# Side-chain changes at an antibody interface with a Motilibacter dehydratase

The target was 4a-hydroxytetrahydrobiopterin dehydratase from Motilibacter.

Target sequence: MADLTPEDVAKALERLPGWSGGTDRISRTVPCLPEGLLDRVHAAEEELDHHVVVEQGVGGTALVAWTHSRGCVTDRDVELALRINALLDHPGA

Starting antibody Fv, numbered sequentially along each chain: VH: EVQLVESGGGLIQPGGSLRLSCSASEFSENVRYMTWVRQAPGKGLEWVSIIWRNGSTSYADSVKGRFSISRDDSRNTLYLQMNSLRAEDTAVYYCARKDSEEDSSGRDVQKVIWGQGTMVTVSS VL: QSALTQPPSASGSPGQSVTISCTGTRSYVISDDDLSWYQQHPGKAPKLIISEGDIRPSGVPARFSGSKSGNRASLTVSGLQTEDEADYYCSSFDYRKRIFVFGTGTKVTVL

The predicted pose of the binder on its target:
Amino acid sequence: MADLTPEDVAKALERLPGWSGGTDRISRTVPCLPEGLLDRVHAAEEELDHHVVVEQGVGGTALVAWTHSRGCVTDRDVELALRINALLDHPGA
Amino acid sequence: EVQLVESGGGLIQPGGSLRLSCSASEFSENVRYMTWVRQAPGKGLEWVSIIWRNGSTSYADSVKGRFSISRDDSRNTLYLQMNSLRAEDTAVYYCARKDSEEDSSGRDVQKVIWGQGTMVTVSS
Amino acid sequence: QSALTQPPSASGSPGQSVTISCTGTRSYVISDDDLSWYQQHPGKAPKLIISEGDIRPSGVPARFSGSKSGNRASLTVSGLQTEDEADYYCSSFDYRKRIFVFGTGTKVTVL
């Protein structure tokens, strides 16, 4: 698990459409979260042993990633964000 | 060498308020989070509240709505505002700070600095 | 009631090994990324001994080691010395409550 520099975060965000932020946190807001998607996100969190914070707001559901024990964004947050994007691209079943 | 010193503890009646302070001897741009931990006499440790570098805060359920964590970076000081105090809030309150540090392999080599604690007694 | 359970006590003679467990619940799964161990001597602040399940901070003696597997973590103190007599707490992040939690604590006695 490695802490990301500002350059690392910027490069990672190029591969993470819908995500924004910096070294302190990255997030994606989903206006209409598909039914059952949070359950699949929770399953991915268990597989990766890493978690997002879910925040409800006026623009929809925000998925917020940063590593709490490190107090910053790590490569584990990027890995989880990539998995979440894959789930959002294929909401299926 | 960073030192943390808590102050503001004391004896107070139930329903009262106290503000704890935790002063750091040095500013650091590498602070990742600051936190309050308490320990009732003869009991185990309990995380009370945390504030991360990104400004996010969290509280234990036992103190939500009554306690508020804040920091003043210009003074290198962490605060805990404690309202509506109860007998079960009686404890030594420690502040702690995590600074960033990595070893040569990129692993987080945790450096957590603790204060000596300040006693809060809530009693009629 | 804590989501992390530890035995209340453990003991050993000087030179022996002591192992302390820390176990989550079905509703609280330990994350390996944030599992820590703290040592506390009487009247003193806690001290971080192990981070992220098995990482030893600078200045912590090599006789302290951690391991992690699923919902169970262990702290082992090998070559037990009298100064190792203390209370030991595991800690992990509770994502539902959005805060760290401490385990129930283990008092280690050196005989």
């Amino acid at each position: 698990m490695a802490d990301l520099t500002p350059e690392d975060v910027a490069k990672a965000l190029e591969r993470l459409p819908g995500w924004s932020g910096g070294t302190d946190r990255i997030s994606r807001t989903v206006p209409c979260l598909p039914e059952g998607l949070l359950d699949r996100v929770h399953a991915a969190e268990e597989e990766l042993d890493h978690h997002v914070v879910v925040e409800q707001g006026v623009g929809g559901t925000a998925l917020v990633a940063w590593t709490h024990s490190r107090g910053c964004v790590t490569d584990r947050d990027v890995e989880l964000a990539l998995r979440i994007n894959a789930l959002l691209d294929h909401p299926g079943a | 060498e960073v030192q943390l010193v808590e102050s503001g503890g004391g004896l107070i009646q139930p329903g009262g308020s106290l503000r704890l302070s935790c002063s750091a001897s040095e500013f650091s741009e590498n602070v990742r989070y600051m936190t309050w931990v308490r320990q009732a006499p003869g009991k185990g440790l309990e995380w009370v509240s945390i504030i991360w570098r990104n400004g996010s805060t969290s509280y234990a359920d036992s103190v939500k709505g009554r306690f508020s964590i804040s920091r003043d970076d210009s003074r290198n000081t962490l605060y805990l505002q404690m309202n509506s105090l109860r007998a079960e809030d009686t404890a030594v309150y420690y502040c702690a700070r995590k600074d960033s540090e990595e070893d040569s392999s990129g692993r987080d080599v945790q450096k957590v600095i603790w204060g000596q604690g300040t006693m809060v007694t809530v009693s009629s | 009631q804590s989501a992390l359970t530890q035995p209340p006590s453990a003991s050993g003679s000087p030179g022996q090994s002591v192992t302390i467990s820390c176990t989550g619940t079905r509703s609280y799964v330990i994350s390996d990324d944030d599992l820590s161990w703290y040592q506390q001597h009487p009247g003193k602040a806690p001290k971080l001994i192990i981070s992220e399940g098995d990482i030893r901070p600078s200045g912590v003696p090599a006789r302290f080691s951690g391991s992690k597997s699923g919902n169970r973590a262990s702290l082992t103190v090998s070559g037990l010395q009298t100064e190792d007599e203390a209370d030991y707490y595991c800690s992990s992040f509770d994502y539902r409550k959005r805060i760290f939690v401490f385990g129930t604590g283990t008092k280690v006695t050196v005989l």

Every structure and binding outcome described here came from computational prediction, and none was measured.

## The CDR-H3 and CDR-H1 loops

The first step made the change R107Q in the heavy chain, where the arginine had no stable contact with the target. Basically, R107Q left predicted binding where it was. The glutamine found no lasting partner either, which probably explains why the charge mattered so little. The starting design remained the parent, the design on which the next change was made.

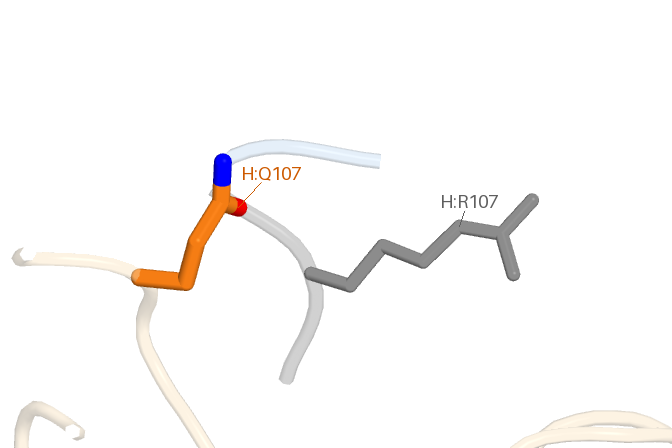
Heavy-chain R107Q is shown with the old binder laid onto the new pose, the old side chain gray and the new one orange, while target residues, blue in other close-ups, are too distant to appear. In every panel, a dashed line is a polar contact in that particular model; only those that persist from model to model count as bonds in the text.

The second step, heavy-chain Y33K, replaced a tyrosine that rested against target S69. Relative to the parent, Y33K weakened the predicted association and was dropped. The lysine only grazed target H68 and S69, suggesting that a flexible, charged side chain filled this space less well than a ring.

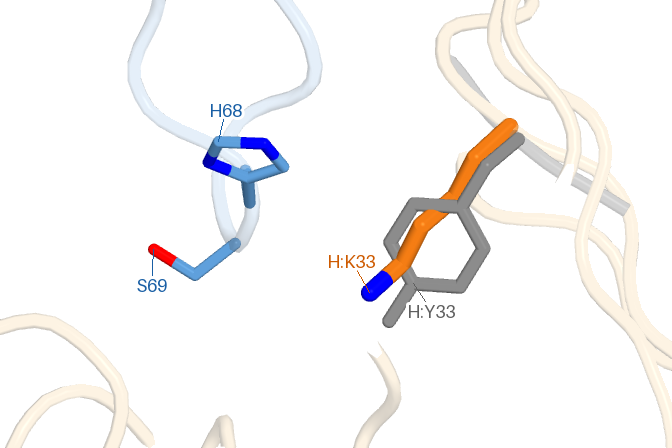
Heavy-chain Y33K is shown with target H68 and S69.

The third step paired heavy-chain Y33R, again at the tyrosine beside target S69, with light-chain S31I, at a serine hydrogen-bonded to target D49. Predicted affinity stood far below that of the parent, and neither change was kept. The arginine bonded to the backbone of target S69, while the isoleucine hardly reached D49. Light-chain I30 and D32 picked up contacts with target H51, but the backbone hydrogen bonds from light-chain D32 and D33 to target D49 and S69 were lost. This rearrangement may have been costly, though neither change can be blamed alone.

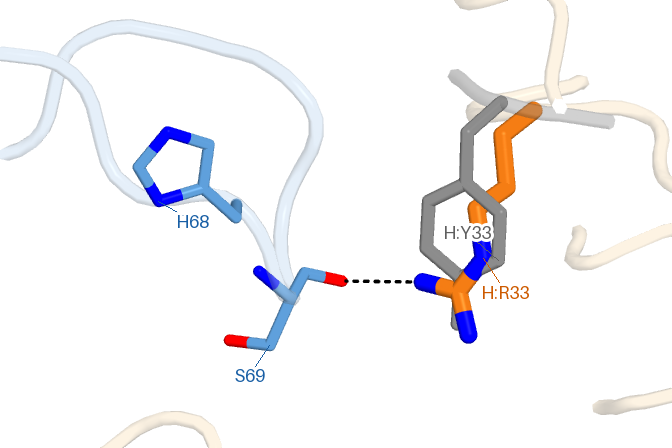
Heavy-chain Y33R is shown with target H68 and S69.

## The light chain at target D49 and V53

The fourth step, light-chain S31N, changed only the serine that bonded to target D49. The modelled affinity roughly equalled that of the parent, which stayed in place. The asparagine lay against D49 and bonded to both its side chain and its backbone. Elsewhere, heavy-chain N54 met target R25, and light-chain D33 lost its hydrogen bond to target H50. The gains and the loss may have cancelled.

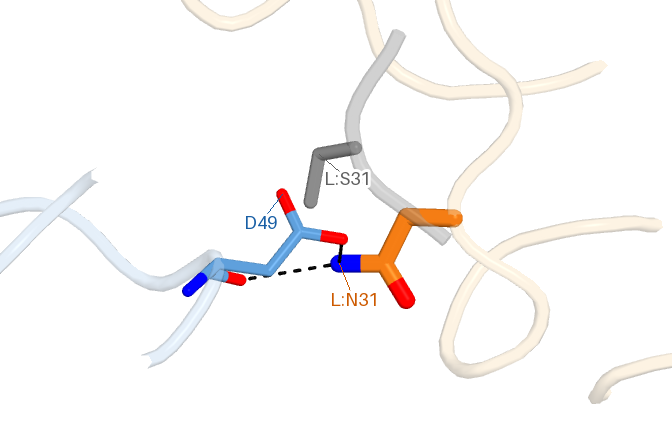
Light-chain S31N is shown with target D49.

The fifth step, light-chain R98Q, replaced an arginine lying against target V53. This change pushed predicted binding upward, and the variant became the parent. The glutamine kept the V53 contact, while heavy-chain W52 and R53 reached target G71 and heavy-chain S56 bonded to target R25. A shorter, neutral side chain may have sat more easily beside valine and let the heavy chain settle closer.

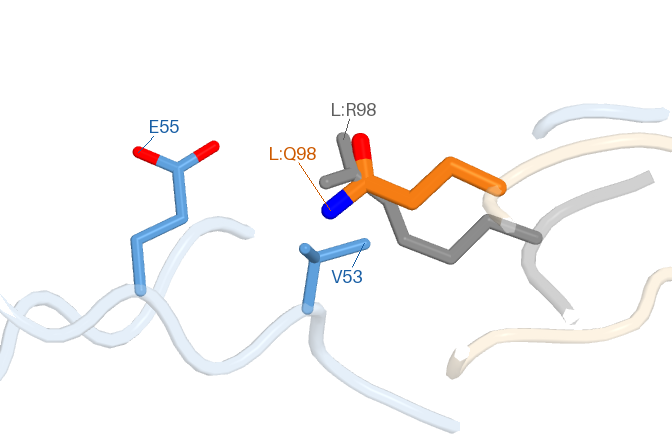
Light-chain R98Q is shown with target V53 and E55.

The sixth step was light-chain D32S. The aspartate touched target D49 and bonded to it through its own backbone, with the two negative charges close together. Relative to the parent, D32S strengthened the computed association and was carried forward. The serine preserved the backbone bond and added a side-chain hydrogen bond to D49, and heavy-chain N54 gained contact with target G71. The likely benefit was the exchange of a repelling carboxylate for a hydroxyl that could donate a hydrogen bond.

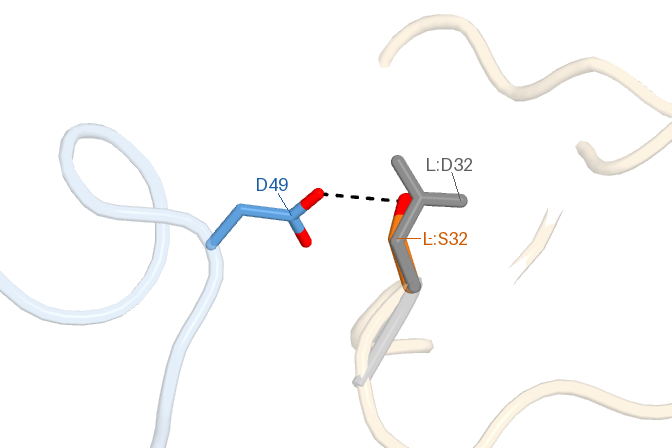
Light-chain D32S is shown with target D49.

## The heavy chain at target D24 and R25

The seventh step was heavy-chain N54D/S100G. The asparagine bonded to the backbone of target D24 and touched D24, W66 and G71, whereas the serine had no persistent target contact. Expected affinity after N54D/S100G stood above that of the parent, and both changes were kept.

The aspartate formed a salt bridge with target R25, despite sitting near the like charge of D24. Heavy-chain R53 gained a hydrogen bond to target T23 but lost a salt bridge to D3, and heavy-chain W52 lost its bond to the backbone of target H68. The new bridge plausibly helped, but glycine could also have altered CDR-H3, and the two changes were not tested separately.

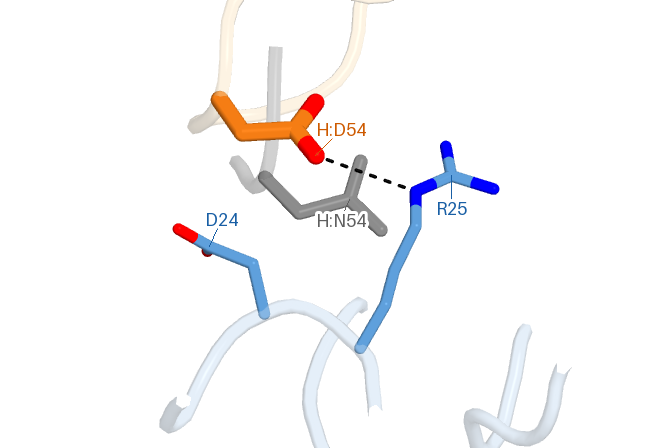
Heavy-chain N54D is shown with target D24 and R25, the old binder laid onto the new pose.

## Around target H51 and the stretch from H68 to C72

The eighth step, light-chain Y95N, replaced a tyrosine spread across target H51, V52, V53 and H68. The predicted affinity conferred by Y95N trailed that of the parent by a wide margin, and the change was discarded. The asparagine and light-chain D34 each bonded to target H51, but the broad packing was gone. A polar amide was probably a poor match for this partly nonpolar patch.

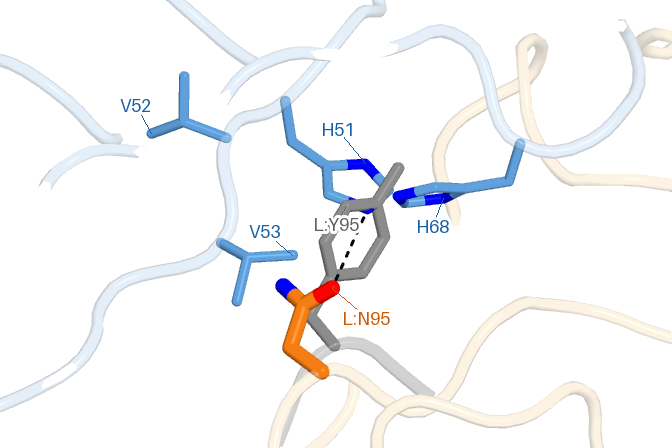
Light-chain Y95N is shown with target H51, V52, V53 and H68.

The ninth step was light-chain E52Y. The glutamate touched target M1 and S69, hydrogen-bonded to S69 and formed a salt bridge with R70. Basically, E52Y pushed modelled binding sharply downward, so the parent stayed. The tyrosine retained only the M1 contact, and its bulk apparently could not make up for the lost charge pair and hydrogen bond.

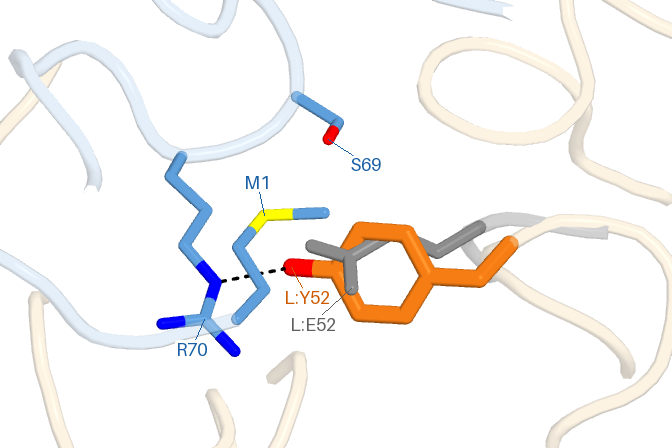
Light-chain E52Y is shown with target M1, S69 and R70.

The tenth step, light-chain Y95P, returned to the tyrosine covering target H51, V52, V53 and H68. Relative to the parent, Y95P did not appreciably alter the predicted association, and it was not adopted. The proline merely brushed target H51, V52 and V53, while light-chain S31 came against H51. Lost ring packing alone therefore could not explain the asparagine result. Proline's nonpolar character or its restraint of the loop may have compensated, but the contacts did not settle this.

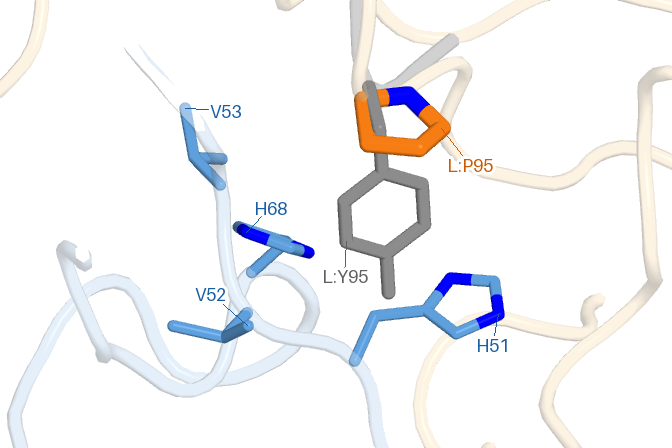
Light-chain Y95P is shown with target H51, V52, V53 and H68.

The eleventh step was heavy-chain R32L/S56T. The arginine formed a salt bridge with target D3, bonded to the backbone of R70 and lay along R70, G71 and C72, while the serine just reached target R25. Computed affinity afterwards stood far below that of the parent, and the pair was dropped. The threonine packed against R25, but the leucine only skimmed R70 and G71. Heavy-chain D108 also left target R70, and light-chain E52 lost its bond to target S69. Losing the arginine's network was the likelier cause, although S56T may have contributed.

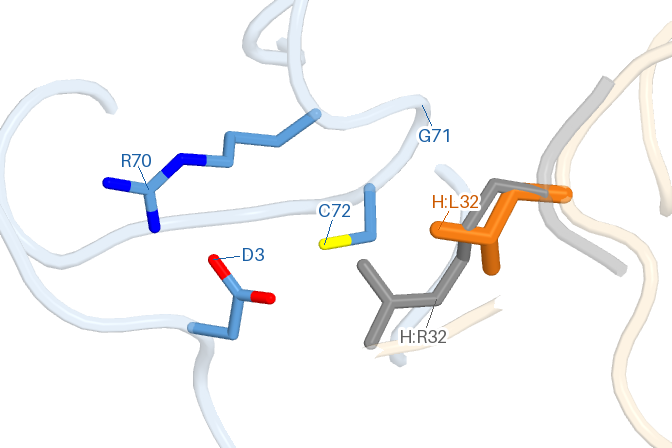
Heavy-chain R32L is shown with target D3, R70, G71 and C72.

The twelfth step combined heavy-chain R32E, at that same arginine, with light-chain D33N. The aspartate touched target M1, bonded to H50, formed a salt bridge with R76 and used its backbone to bond to S69. The expected affinity of this variant lagged far behind that of the parent, which was retained. The antibody could not be placed reliably on the target, so its new contacts were unknown. Each change removed a charge used in a salt bridge, and either or both could have been responsible.

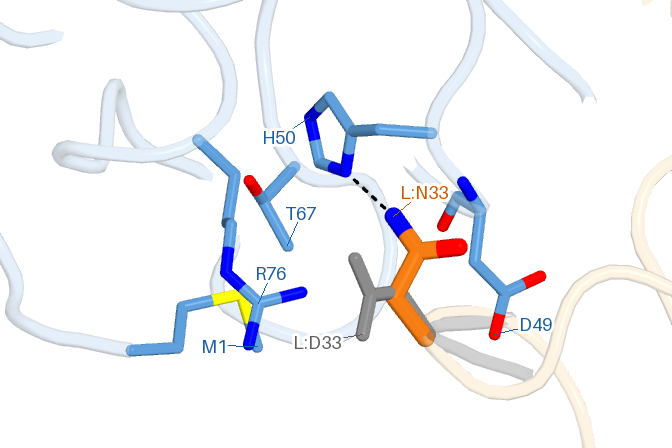
Light-chain D33N is shown with target M1, D49, H50, T67 and R76.

The thirteenth step, light-chain F93S, replaced a phenylalanine resting against target H68. The change drove predicted binding steeply downward and was not kept. The serine hydrogen-bonded to H68, but light-chain D34 lost its own bond to that histidine, and heavy-chain R53 no longer packed against target D24. A small polar group seemed a poor substitute for the ring's surface.

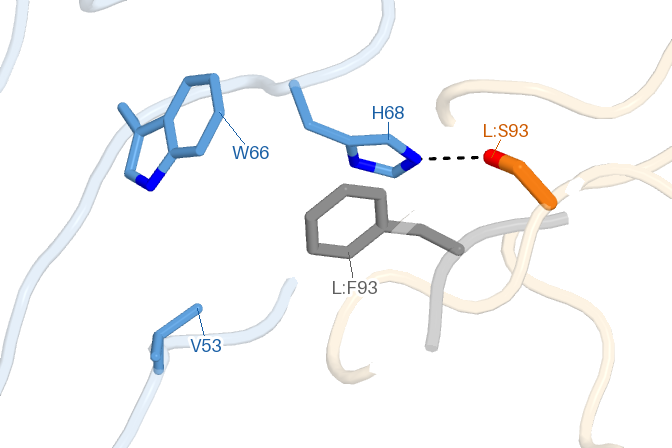
Light-chain F93S is shown with target V53, W66 and H68.

The fourteenth step, light-chain F100H, altered another phenylalanine touching target H68. Relative to the parent, F100H weakened the modelled association and was set aside. The new histidine made only faint contact with H68, and light-chain Y95 came away from target V52 and V53. The smaller, more polar ring may have supported CDR-L3 less well.

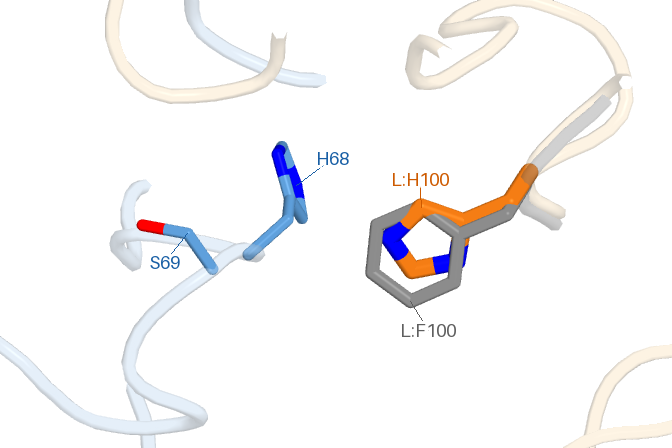
Light-chain F100H is shown with target H68 and S69.

The fifteenth step was heavy-chain R32I/R53H. The first arginine linked target D3 with R70, G71 and C72, and the second bonded to target T23 and formed a salt bridge with D24. Predicted affinity stood far below that of the parent, so both changes were rejected. The isoleucine packed against target S69 and R70, the histidine scarcely reached D24, and light-chain D34 and E52 lost their bonds to target H68 and S69. The missing salt bridges probably mattered, though their separate shares were unknown.

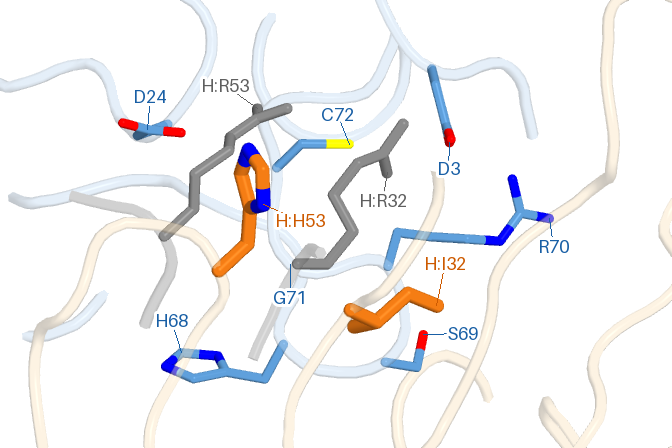
Heavy-chain R32I/R53H is shown with target D3, D24 and H68 through C72.

## The whole interface

The best design carried light-chain D32S/R98Q and heavy-chain N54D/S100G. It was predicted to bind far better than the starting antibody, and its interface was modelled with confidence.

Final sequence: VH: EVQLVESGGGLIQPGGSLRLSCSASEFSENVRYMTWVRQAPGKGLEWVSIIWRDGSTSYADSVKGRFSISRDDSRNTLYLQMNSLRAEDTAVYYCARKDGEEDSSGRDVQKVIWGQGTMVTVSS VL: QSALTQPPSASGSPGQSVTISCTGTRSYVISSDDLSWYQQHPGKAPKLIISEGDIRPSGVPARFSGSKSGNRASLTVSGLQTEDEADYYCSSFDYRKQIFVFGTGTKVTVL

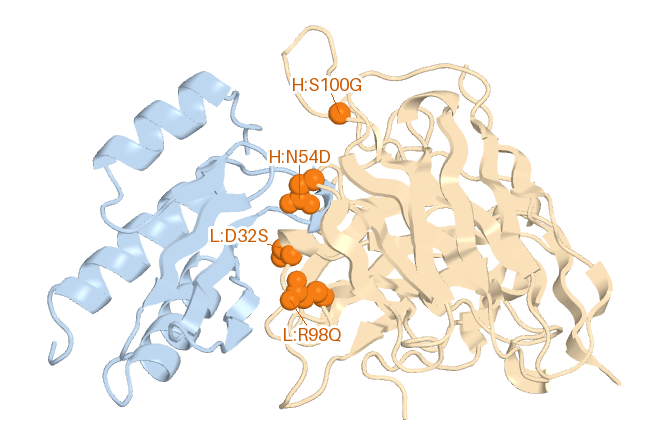
The final complex is shown with the target pale blue, the binder pale orange and the side chains that differ from the start as orange spheres.

The predictions favored charges matched to the target's own: heavy-chain R32, R53 and D54 opposite target D3, D24 and R25, and light-chain D33 and E52 opposite target R76 and R70. Of these positions, only light-chain 52 was changed alone. Neutral polar side chains were preferred at light-chain 32, beside target D49, and at light-chain 98, where glutamine touched target V53 and, in the final model, bonded to E55.

Around target H68 and S69, the predictions favored the rings of light-chain F93 and F100 and of heavy-chain Y33, although that tyrosine was not among the final contacts. Light-chain 95 accepted tyrosine or proline but not asparagine. The predictions argued against an acid at light-chain 32, a positive charge at heavy-chain 33, removing the final design's salt bridges, and trading aromatic packing for a small side chain's hydrogen bond.